Nanobody design against MacB, swap by swap

The target is MacB, a macrolide export ATP-binding/permease protein from the Terrabacteria group, and the sequence used here may cover just one domain. The binding site spans helices, strands and loops, mixing hydrophobic side chains with several arginines and lysines.

Target sequence: MTSIIKCKNLTKKYGKHIILDQFNLTVEQGEMIAITGKSGCGKSTLLNILGLIEPFDEGTVTILGKENIKPVSHEAILMIRHHINYLFQNFALVDNETVKQNLMYALQYTKMKKADKEKAIETALDKVSLKELMNQKVATLSGGQQQRVAVARIILKPCDIILADEPTGSLDEENSQLIMNLLKSLHTLGKTIVIVTHDMRIASQTERIIEIGKNS

Starting nanobody: QWQLVESGGGLVQAGGSLRLSCTASGFTLSKYPMGWYRQTAGNEREWVAFIDTDGDAEYADSVEGRFTISRDNAKNTVYLQMNSLKPEDTAVYYCAAYDLLLRALLVIDYWGQGTPVTVSS

The predicted pose of the binder on its target:
């Protein structure tokens, strides 16, 4: 099997400022890697490019064998819908909707019957000890409970690739451990995981560390 | 509340034309990529056309050259111009808006209730 993510001579600029300069990356299917570097060196920009939400200026980006998908095109939406999962430190839940509805979005495009989707949601909530809150609006939950909803959503959404942007950066120790345990378990299941972090304790838990922003 | 309302469906003879409209309320349509789908009984919804926020369009092979998607952001409306209609185009047509929660990289679809189109031979 070949690479699942390949960047060749990837260049990204904001005005005159070059963020990525002929950057190369190959990620094999099932790898768990970390991308490190100083603040402002292009780590989050790289993840947004790989997530098909930000354009780049030169080079090629190939994801699951598809080259240079235009951001926010129909093809990009299909890739996001079916193949890519993204983990933020603040988890981006829909506050005015229930826990169940937030999780149902992860299963929206599966071919599962409604009853099977509801069973899967119950099972995921059991894993994060939150089943009894299924019908509550997210806005009524504590921060820790909201994080567990986001963890359950990540478990549920079908994907091949998980992109994690500083996944533990604003979390207390207990919730940081929950996220890292989730990522390790998904990696064990064969998912490809790319973590962006400045924290070497997190980066050292991956199979390969790539530093950017120190080229010269 | 976010709402999409389709209109313009009906009965038409093969070779004829229809123009479908989809008007958004409760949100600004220009901020979202939009699509048209169609569905026949017992089948999954089939993608028909897509238009991004810049106005670039994509079409399913079965309708390319016959259908045109366009948007009028001032009227908060997306159109599907359907020409050279065939009996195979008979379906309920649905408009969709794609809300990308960028921080979750999650697509949330908003759907209308659909407008039926019947093409008789």
């Amino acid at each position: 099997m070949t690479s699942i993510i390949k960047c060749k001579n990837l260049t990204k600029k904001y005005g005159k400022h070059i963020i990525l300069d002929q950057f190369n990356l190959t990620v094999e299917q099932g790898e768990m890697i970390a991308i490190t570097g100083k603040s402002g060196c292009g780590k989050s920009t790289l993840l947004n490019i790989l997530g098909l939400i930000e354009p780049f200026d030169e080079g090629t980006v190939t994801i699951l064998g598809k080259e240079n998908i235009k951001p926010v095109s129909h093809e990009a939406i299909l890739m996001i819908r079916h193949h890519i999962n993204y983990l933020f430190q603040n988890f981006a839940l829909v506050d005015n909707e229930t826990v169940k509805q937030n999780l149902m979005y992860a299963l929206q495009y599966t071919k599962m019957k409604k009853a099977d989707k509801e069973k899967a949601i119950e099972t995921a909530l059991d894993k994060v000890s939150l089943k009894e809150l299924m019908n509550q609006k997210v806005a009524t939950l504590s921060g820790g409970q909201q994080q567990r909803v986001a963890v359950a959503r990540i478990i549920l959404k079908p994907c091949d690739i998980i992109l994690a942007d500083e996944p533990t950066g604003s979390l207390d120790e207990e919730n940081s451990q929950l996220i890292m345990n989730l990522l390790k378990s998904l990696h064990t299941l064969g998912k490809t995981i790319v973590i962006v972090t400045h924290d070497m304790r997190i980066a050292s838990q991956t199979e390969r560390i790539i530093e950017i922003g120190k080229n010269s | 509340q976010w709402q999409l309302v389709e209109s313009g469906g009906g009965l038409v003879q093969a070779g004829g034309s229809l123009r479908l409209s989809c008007t958004a309320s409760g949100f600004t349509l220009s901020k979202y990529p939009m699509g048209w789908y169609r569905q026949t009984a017992g089948n999954e919804r089939e993608w028909v056309a897509f238009i991004d926020t810049d106005g670039d369009a994509e079409y399913a092979d079965s309708v390319e050259g016959r259908f045109t998607i366009s948007r009028d952001n001032a009227k908060n409306t997306v159109y599907l111009q359907m020409n050279s209609l065939k009996p195979e185009d008979t379906a309920v047509y649905y408009c969709a808006a794609y809300d990308l929660l960028l921080r979750a990289l999650l697509v949330i679809d908003y759907w209308g209730q659909g407008t039926p189109v019947t093409v008789s031979s």

All structures and outcomes here are computed, and none has been checked by experiment. Residues are numbered sequentially along each chain, not by an antibody scheme.

In the starting model, the nanobody's CDR3, roughly positions 98 to 109, lies across target I53, I77, I80, F88, V94 and Y105, and ends in a salt bridge to target R81. Binder W47, F50 and E58 gather around target H74, binder D52 and D56 pair with target K70, and framework E44 pairs with target K111. Every swap is made in the nanobody, and each variant is compared with the baseline, meaning the best design so far.

1. E to R at position 58 and R to G at position 103. This variant comes out behind in the prediction, so the starting design remains the baseline. Binder E58 hydrogen bonds to the backbone of target H74, and binder R103 rests against target F88. The variant cannot be placed reliably, so its contacts are unknown. Either the charge reversal or the deleted side chain could be responsible.

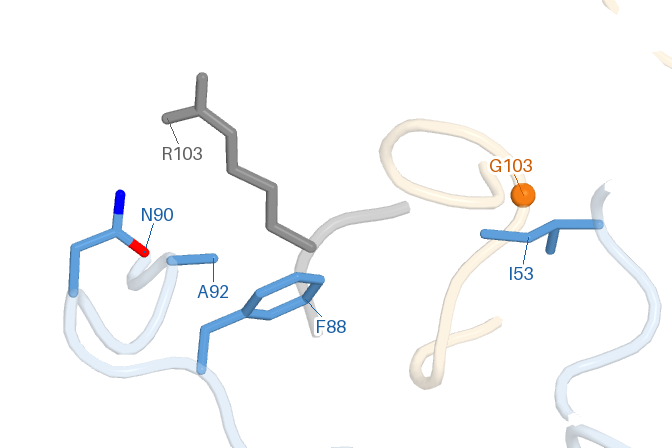
R to G at position 103, with the variant overlaid on the earlier pose, the old side chain gray, the new residue orange, and target I53, F88, N90 and A92 blue. Dashes in these pictures mark polar contacts in a single prediction; a bond that most other predictions lack is treated as absent in the text.

2. L to R at position 102 and L to G at position 105. The predicted effect is positive, and both swaps enter the baseline. Binder R102 keeps the leucine's contact with target I53, adds target P71, and hydrogen bonds to the backbones of target L52 and P71. Binder position 105 gives up packing against target G51, I53, I80, I84 and Y86 for a backbone hydrogen bond to target K157. Binder F50 and D52 also reach target V72. The loop may seat better this way, despite shedding hydrophobic surface.

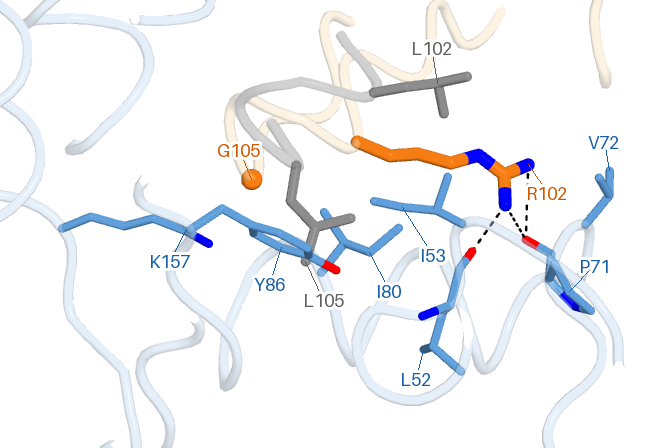
L to R at position 102 and L to G at position 105, beside target L52, I53, P71, Y86 and K157.

3. R to T at position 103 and A to F at position 104. The pair is predicted to be very damaging and is dropped. The threonine loses the arginine's contact with target F88 and only grazes target A92 and V94. The phenylalanine leaves the alanine's partner, target A92, for target G51, I53, Y86 and F88. The pose shifts and binder R102 loses its bond to target L52, suggesting that the new packing displaces the loop.

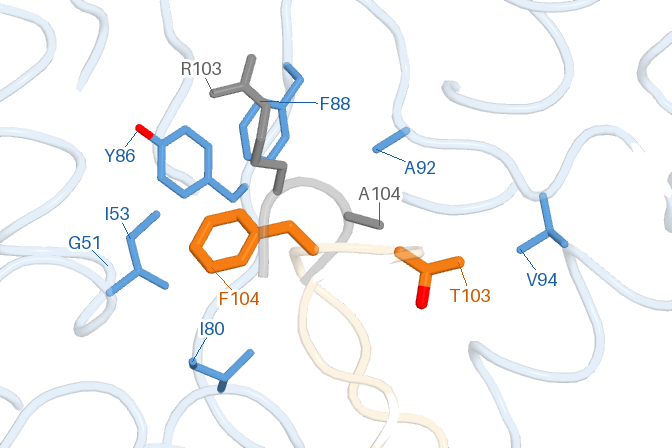
R to T at position 103 and A to F at position 104, with target I53, Y86, F88, A92 and V94.

4. K to T at position 31 and E to D at position 58. This is expected to be a weaker binder, so the baseline stands. Neither residue at CDR1 position 31 makes a lasting contact. Aspartate keeps the glutamate's charge but is one methylene shorter, and it loses the packing against target S73 and H74 along with the backbone hydrogen bond. Insufficient reach is a plausible explanation, though the two swaps are not separated.

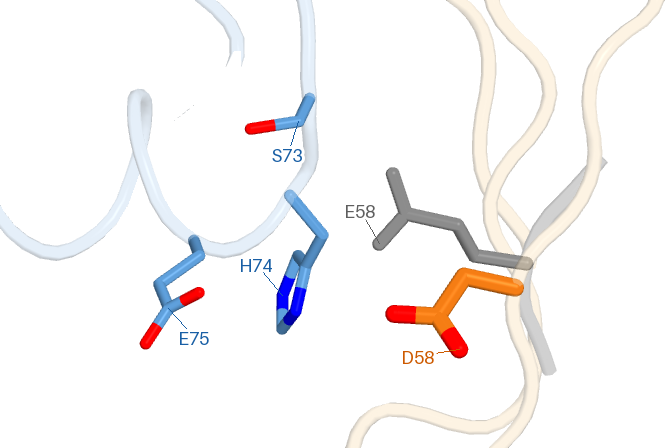
E to D at position 58, next to target S73, H74 and E75.

5. R to Q at position 102 and L to I at position 106. The combination is predicted to be tolerated, with no clear gain, and is not carried forward. The glutamine still touches target I53 but lacks the arginine's hydrogen bonds to target L52 and P71. The isoleucine keeps target Y105 and adds target R153. A loss and a gain may be cancelling, or both effects may be small.

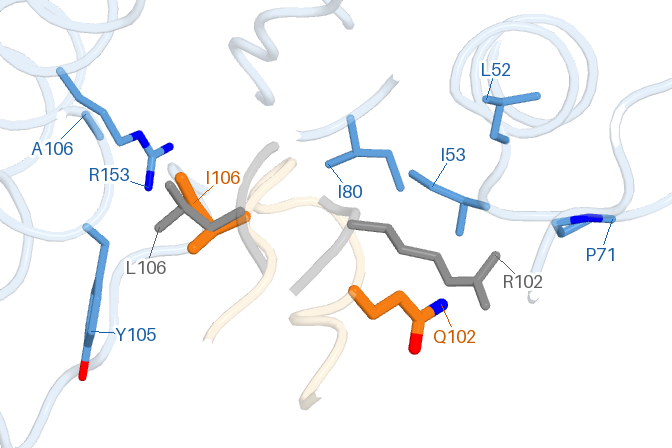
R to Q at position 102 and L to I at position 106, among target L52, I53, P71, Y105 and R153.

6. L to H at position 101. This swap is expected to help and joins the baseline. Where the leucine only brushes target V94, the histidine packs against it, although binder L100 loses contact with target I77. A flat, partly polar ring may suit this spot better than a branched aliphatic group.

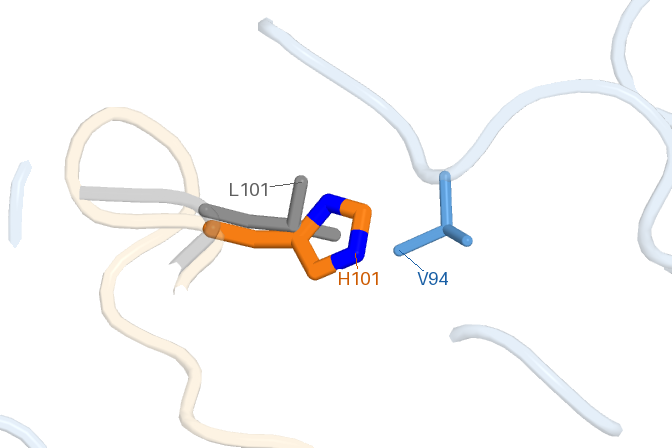
L to H at position 101, beside target V94.

7. G to L at position 105. The reversion comes out far behind in the prediction, so glycine stays. The leucine recovers none of its original packing, and the backbone hydrogen bond to target K157 dwindles to a glancing contact. Binder H101 also loses target V94, and binder R102 loses its bond to target L52. This loop arrangement probably depends on glycine's small size or backbone freedom.

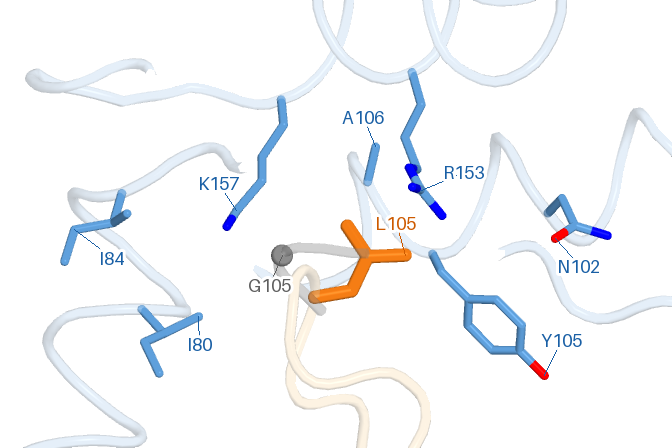
G to L at position 105, with target I80, I84, Y105, R153 and K157.

8. R to G at position 103, this time alone. The predicted effect is strongly negative, and the arginine is retained. Its long side chain lies against target I53 and F88, whereas glycine only skims target Y86, F88 and A92. The neighbours suffer too: binder H101 leaves target V94, and the bond from binder R102 to target L52 breaks. R103 appears to brace the loop through packing, with no salt bridge involved.

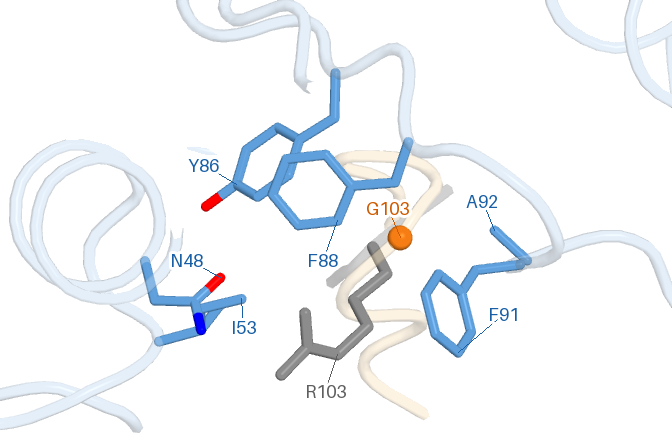
R to G at position 103, near target I53, Y86, F88 and A92.

9. A to Y at position 104. This is expected to hurt badly, leaving the baseline unchanged. The alanine's methyl group sits against target A92, while the tyrosine variant yields no trustworthy binding geometry. Together with the phenylalanine in variant 3, this suggests too little room for an aromatic ring.

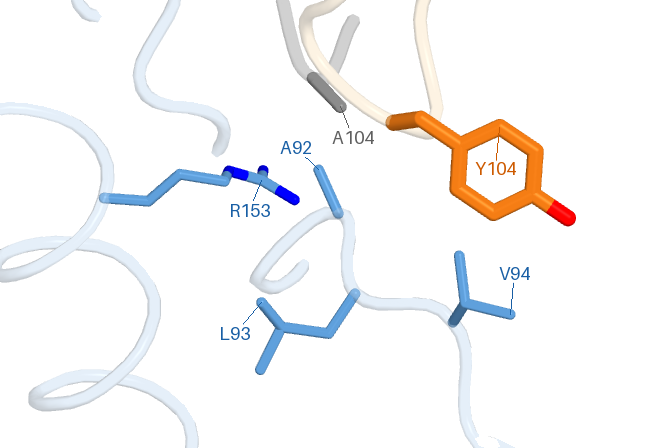
A to Y at position 104, with target A92, L93, V94 and R153.

10. I to T at position 108. The variant is expected to be a weaker binder and is set aside. The isoleucine packs against target Y105, but the threonine makes only marginal contact with target Y105, Q108 and Y109. Binder H101 loses target V94 as well. Both residues are beta-branched, so the likely cost is the smaller, more polar surface offered to the tyrosine.

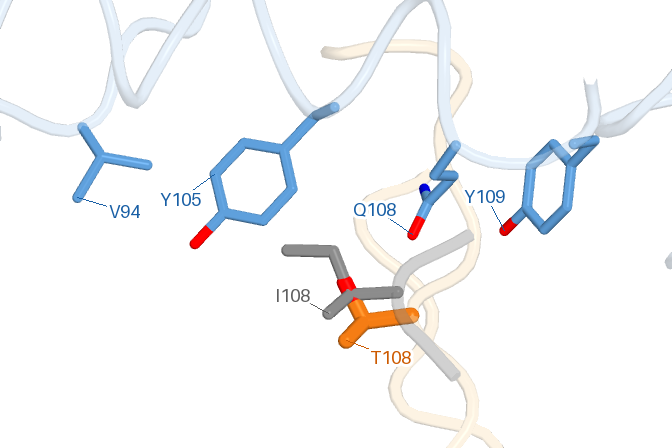
I to T at position 108, facing target V94, Y105, Q108 and Y109.

11. Y to I at position 98 and D to W at position 109. Together they are predicted to be highly damaging, and neither is kept. Binder position 98 touches target I77 either way. The tryptophan packs against target I77 and R81 but forfeits the aspartate's salt bridge to target R81 and hydrogen bond to target Y109. Binder R102 also loses its bond to target L52. Extra bulk seems a poor substitute for those polar contacts, although the isoleucine may contribute too.

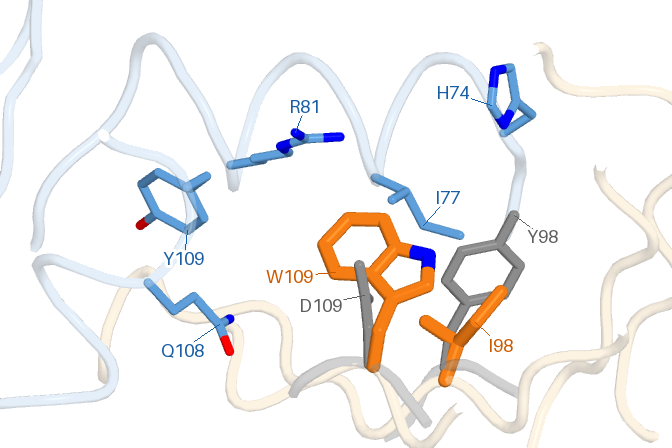
Y to I at position 98 and D to W at position 109, around target I77, R81 and Y109.

12. R to M at position 102 and A to D at position 104. This variant falls far behind in the prediction and is discarded. There is no dependable pose to interpret. On chemical grounds, methionine cannot donate the arginine's hydrogen bonds to target L52 and P71, and aspartate puts a charge where a methyl group meets target A92. Since variant 5 tolerates losing the arginine, the aspartate is a reasonable but unproven suspect.

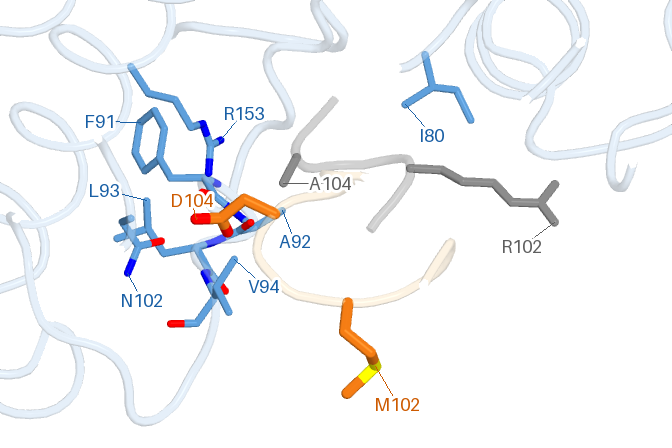
R to M at position 102 and A to D at position 104, overlaid on the earlier pose with target I80, A92, V94 and R153.

13. Y to H at position 98 and L to I at position 106. The pair is predicted to be advantageous and becomes part of the baseline. The histidine preserves the tyrosine's contact with target I77, which binder L100 now regains. As in variant 5, the isoleucine holds target Y105 and adds target R153. A smaller ring and altered branching may allow a closer fit, but neither swap is tested alone.

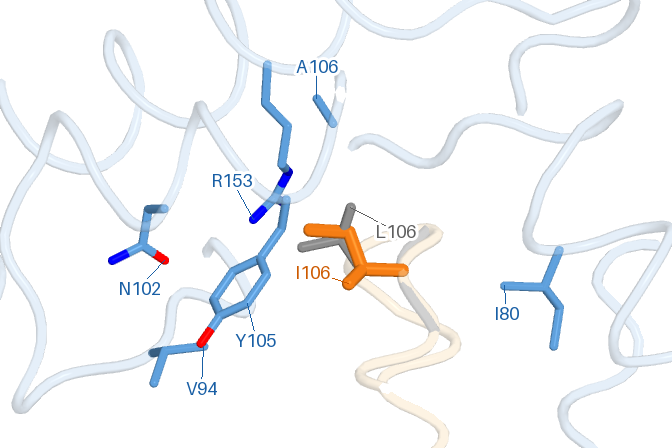
L to I at position 106, with target I80, V94, Y105 and R153.

14. I to W at position 106. A much weaker binder is expected, so isoleucine stays. The tryptophan touches the same target residues, Y105 and R153, so its own contacts do not explain the drop. Elsewhere, binder R103 loses target I53 and binder V107 loses target I77, hinting that the large indole pushes its neighbours out of place.

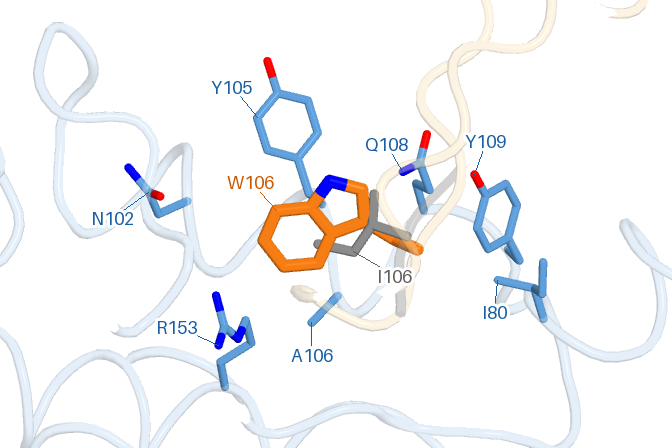
I to W at position 106, near target Y105, Q108, Y109 and R153.

15. E to T at position 58 and R to F at position 103. The predicted effect is large and negative, and the baseline holds. The threonine hardly reaches target H74, losing the glutamate's hydrogen bond there and its contact with target S73. The phenylalanine settles on target V94 instead of target I53 and F88, while binder R102 loses target L52 and I53. An aromatic ring apparently does not reproduce the arginine's packing, at least alongside this second swap.

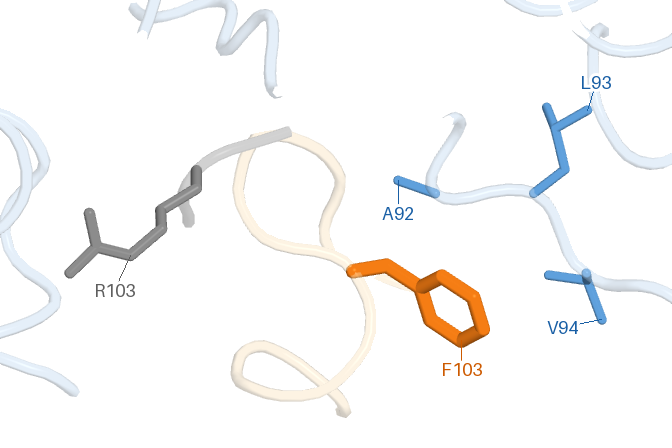
R to F at position 103, with the old binder overlaid on the new pose beside target A92, L93 and V94.

16. E to I at position 58 and L to K at position 100. These swaps are expected to hurt considerably and are not adopted. The variant's placement is too uncertain to assign contacts. Isoleucine's side chain cannot hydrogen bond to the backbone of target H74, and lysine brings a charge where the leucine meets target I77 and I80. Either mismatch could account for the result.

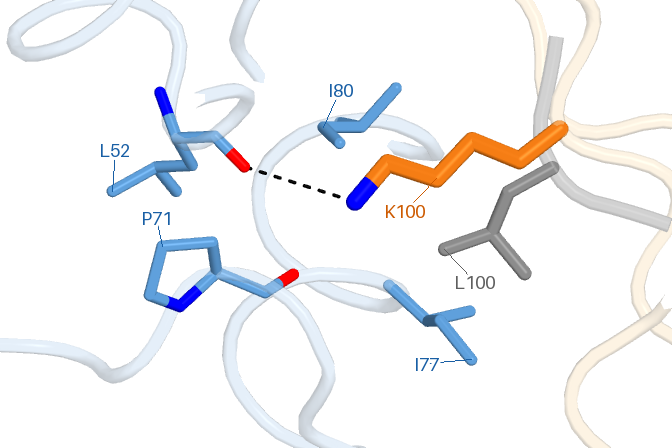
L to K at position 100, with target L52, P71, I77 and I80.

17. G to R at position 105 and D to I at position 109. The variant comes out well behind in the prediction, by a large margin, and is dropped. The arginine lies on target I53, Y86 and F88, without the glycine's bond to target K157. The isoleucine touches target Y109 but loses both of the aspartate's polar links. Binder D52 and D54 gain salt bridges to target K70, which apparently cannot offset these losses.

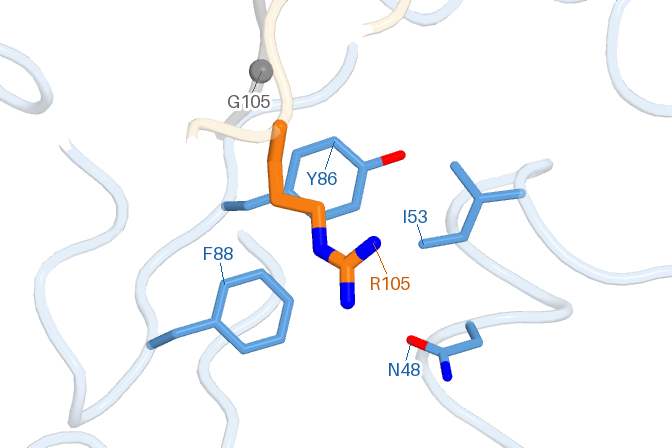
G to R at position 105, with the old binder overlaid on the new pose near target N48, I53, Y86 and F88.

18. R to N at position 103 and I to L at position 106. This pair is predicted to be severely damaging, so neither swap is kept. The shorter asparagine retains target F88 but not target I53, while the leucine keeps target Y105 and R153 and adds target K157. Binder F50 loses target V72, binder E58 loses target S73, and binder R102 loses its bond to target L52. The pattern resembles variant 8 and fits a bracing role for R103, though the leucine may share the cost.

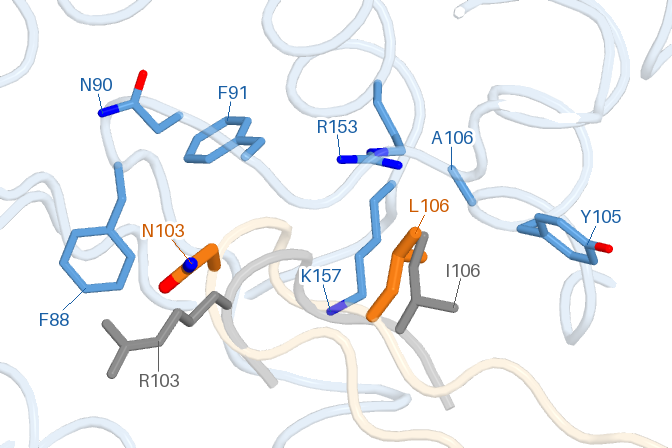
R to N at position 103 and I to L at position 106, among target F88, Y105, R153 and K157.

The best design overall is variant 13, which carries H98, H101, R102, G105 and I106. It comes out far ahead of the starting nanobody in the prediction, and its interface is modelled with confidence.

Final nanobody: QWQLVESGGGLVQAGGSLRLSCTASGFTLSKYPMGWYRQTAGNEREWVAFIDTDGDAEYADSVEGRFTISRDNAKNTVYLQMNSLKPEDTAVYYCAAHDLHRRAGIVIDYWGQGTPVTVSS

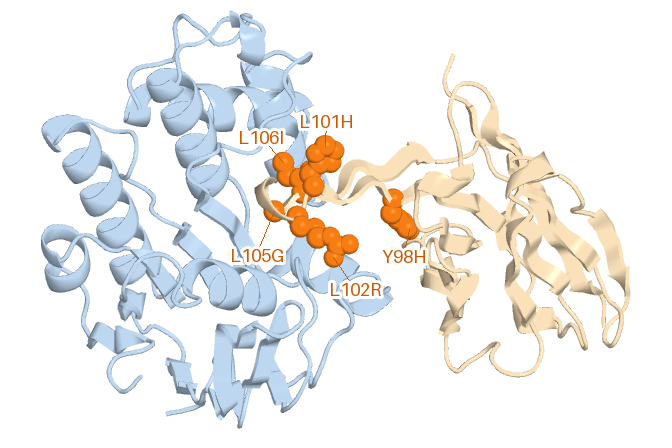
The whole final complex, with the target pale blue, the binder pale orange, and side chains that differ from the start as orange spheres.

For this target, the predictions favor a closely seated CDR3 held by both packing and backbone hydrogen bonds. The clearest preferences are arginine at binder position 103 against target I53 and F88, a small alanine at 104 against target A92, and glycine at 105, whose backbone bonds to target K157. Histidine is favored over leucine at binder position 101, beside target V94. Binder R102 bonds to the backbones of target L52 and P71, although glutamine is tolerated in one pairing.

Around that core, the favored design places medium-sized aliphatic residues at binder positions 100 and 107 for target I77 and I80, and isoleucines at 106 and 108 for target Y105. Binder H98 meets target I77, and binder W47 and F50 cover the area around target H74. Two acidic residues look worth keeping, though both are only changed in paired swaps: binder E58, which reaches the backbone of target H74, and binder D109, which engages target R81 and Y109.

The predictions disfavor bulky side chains at binder positions 104 and 105, tryptophan at 106, threonine at 108, and every tested variant that replaces R103. New salt bridges to target K70 are no sign of progress either, since they reappear only in variants predicted to be much weaker.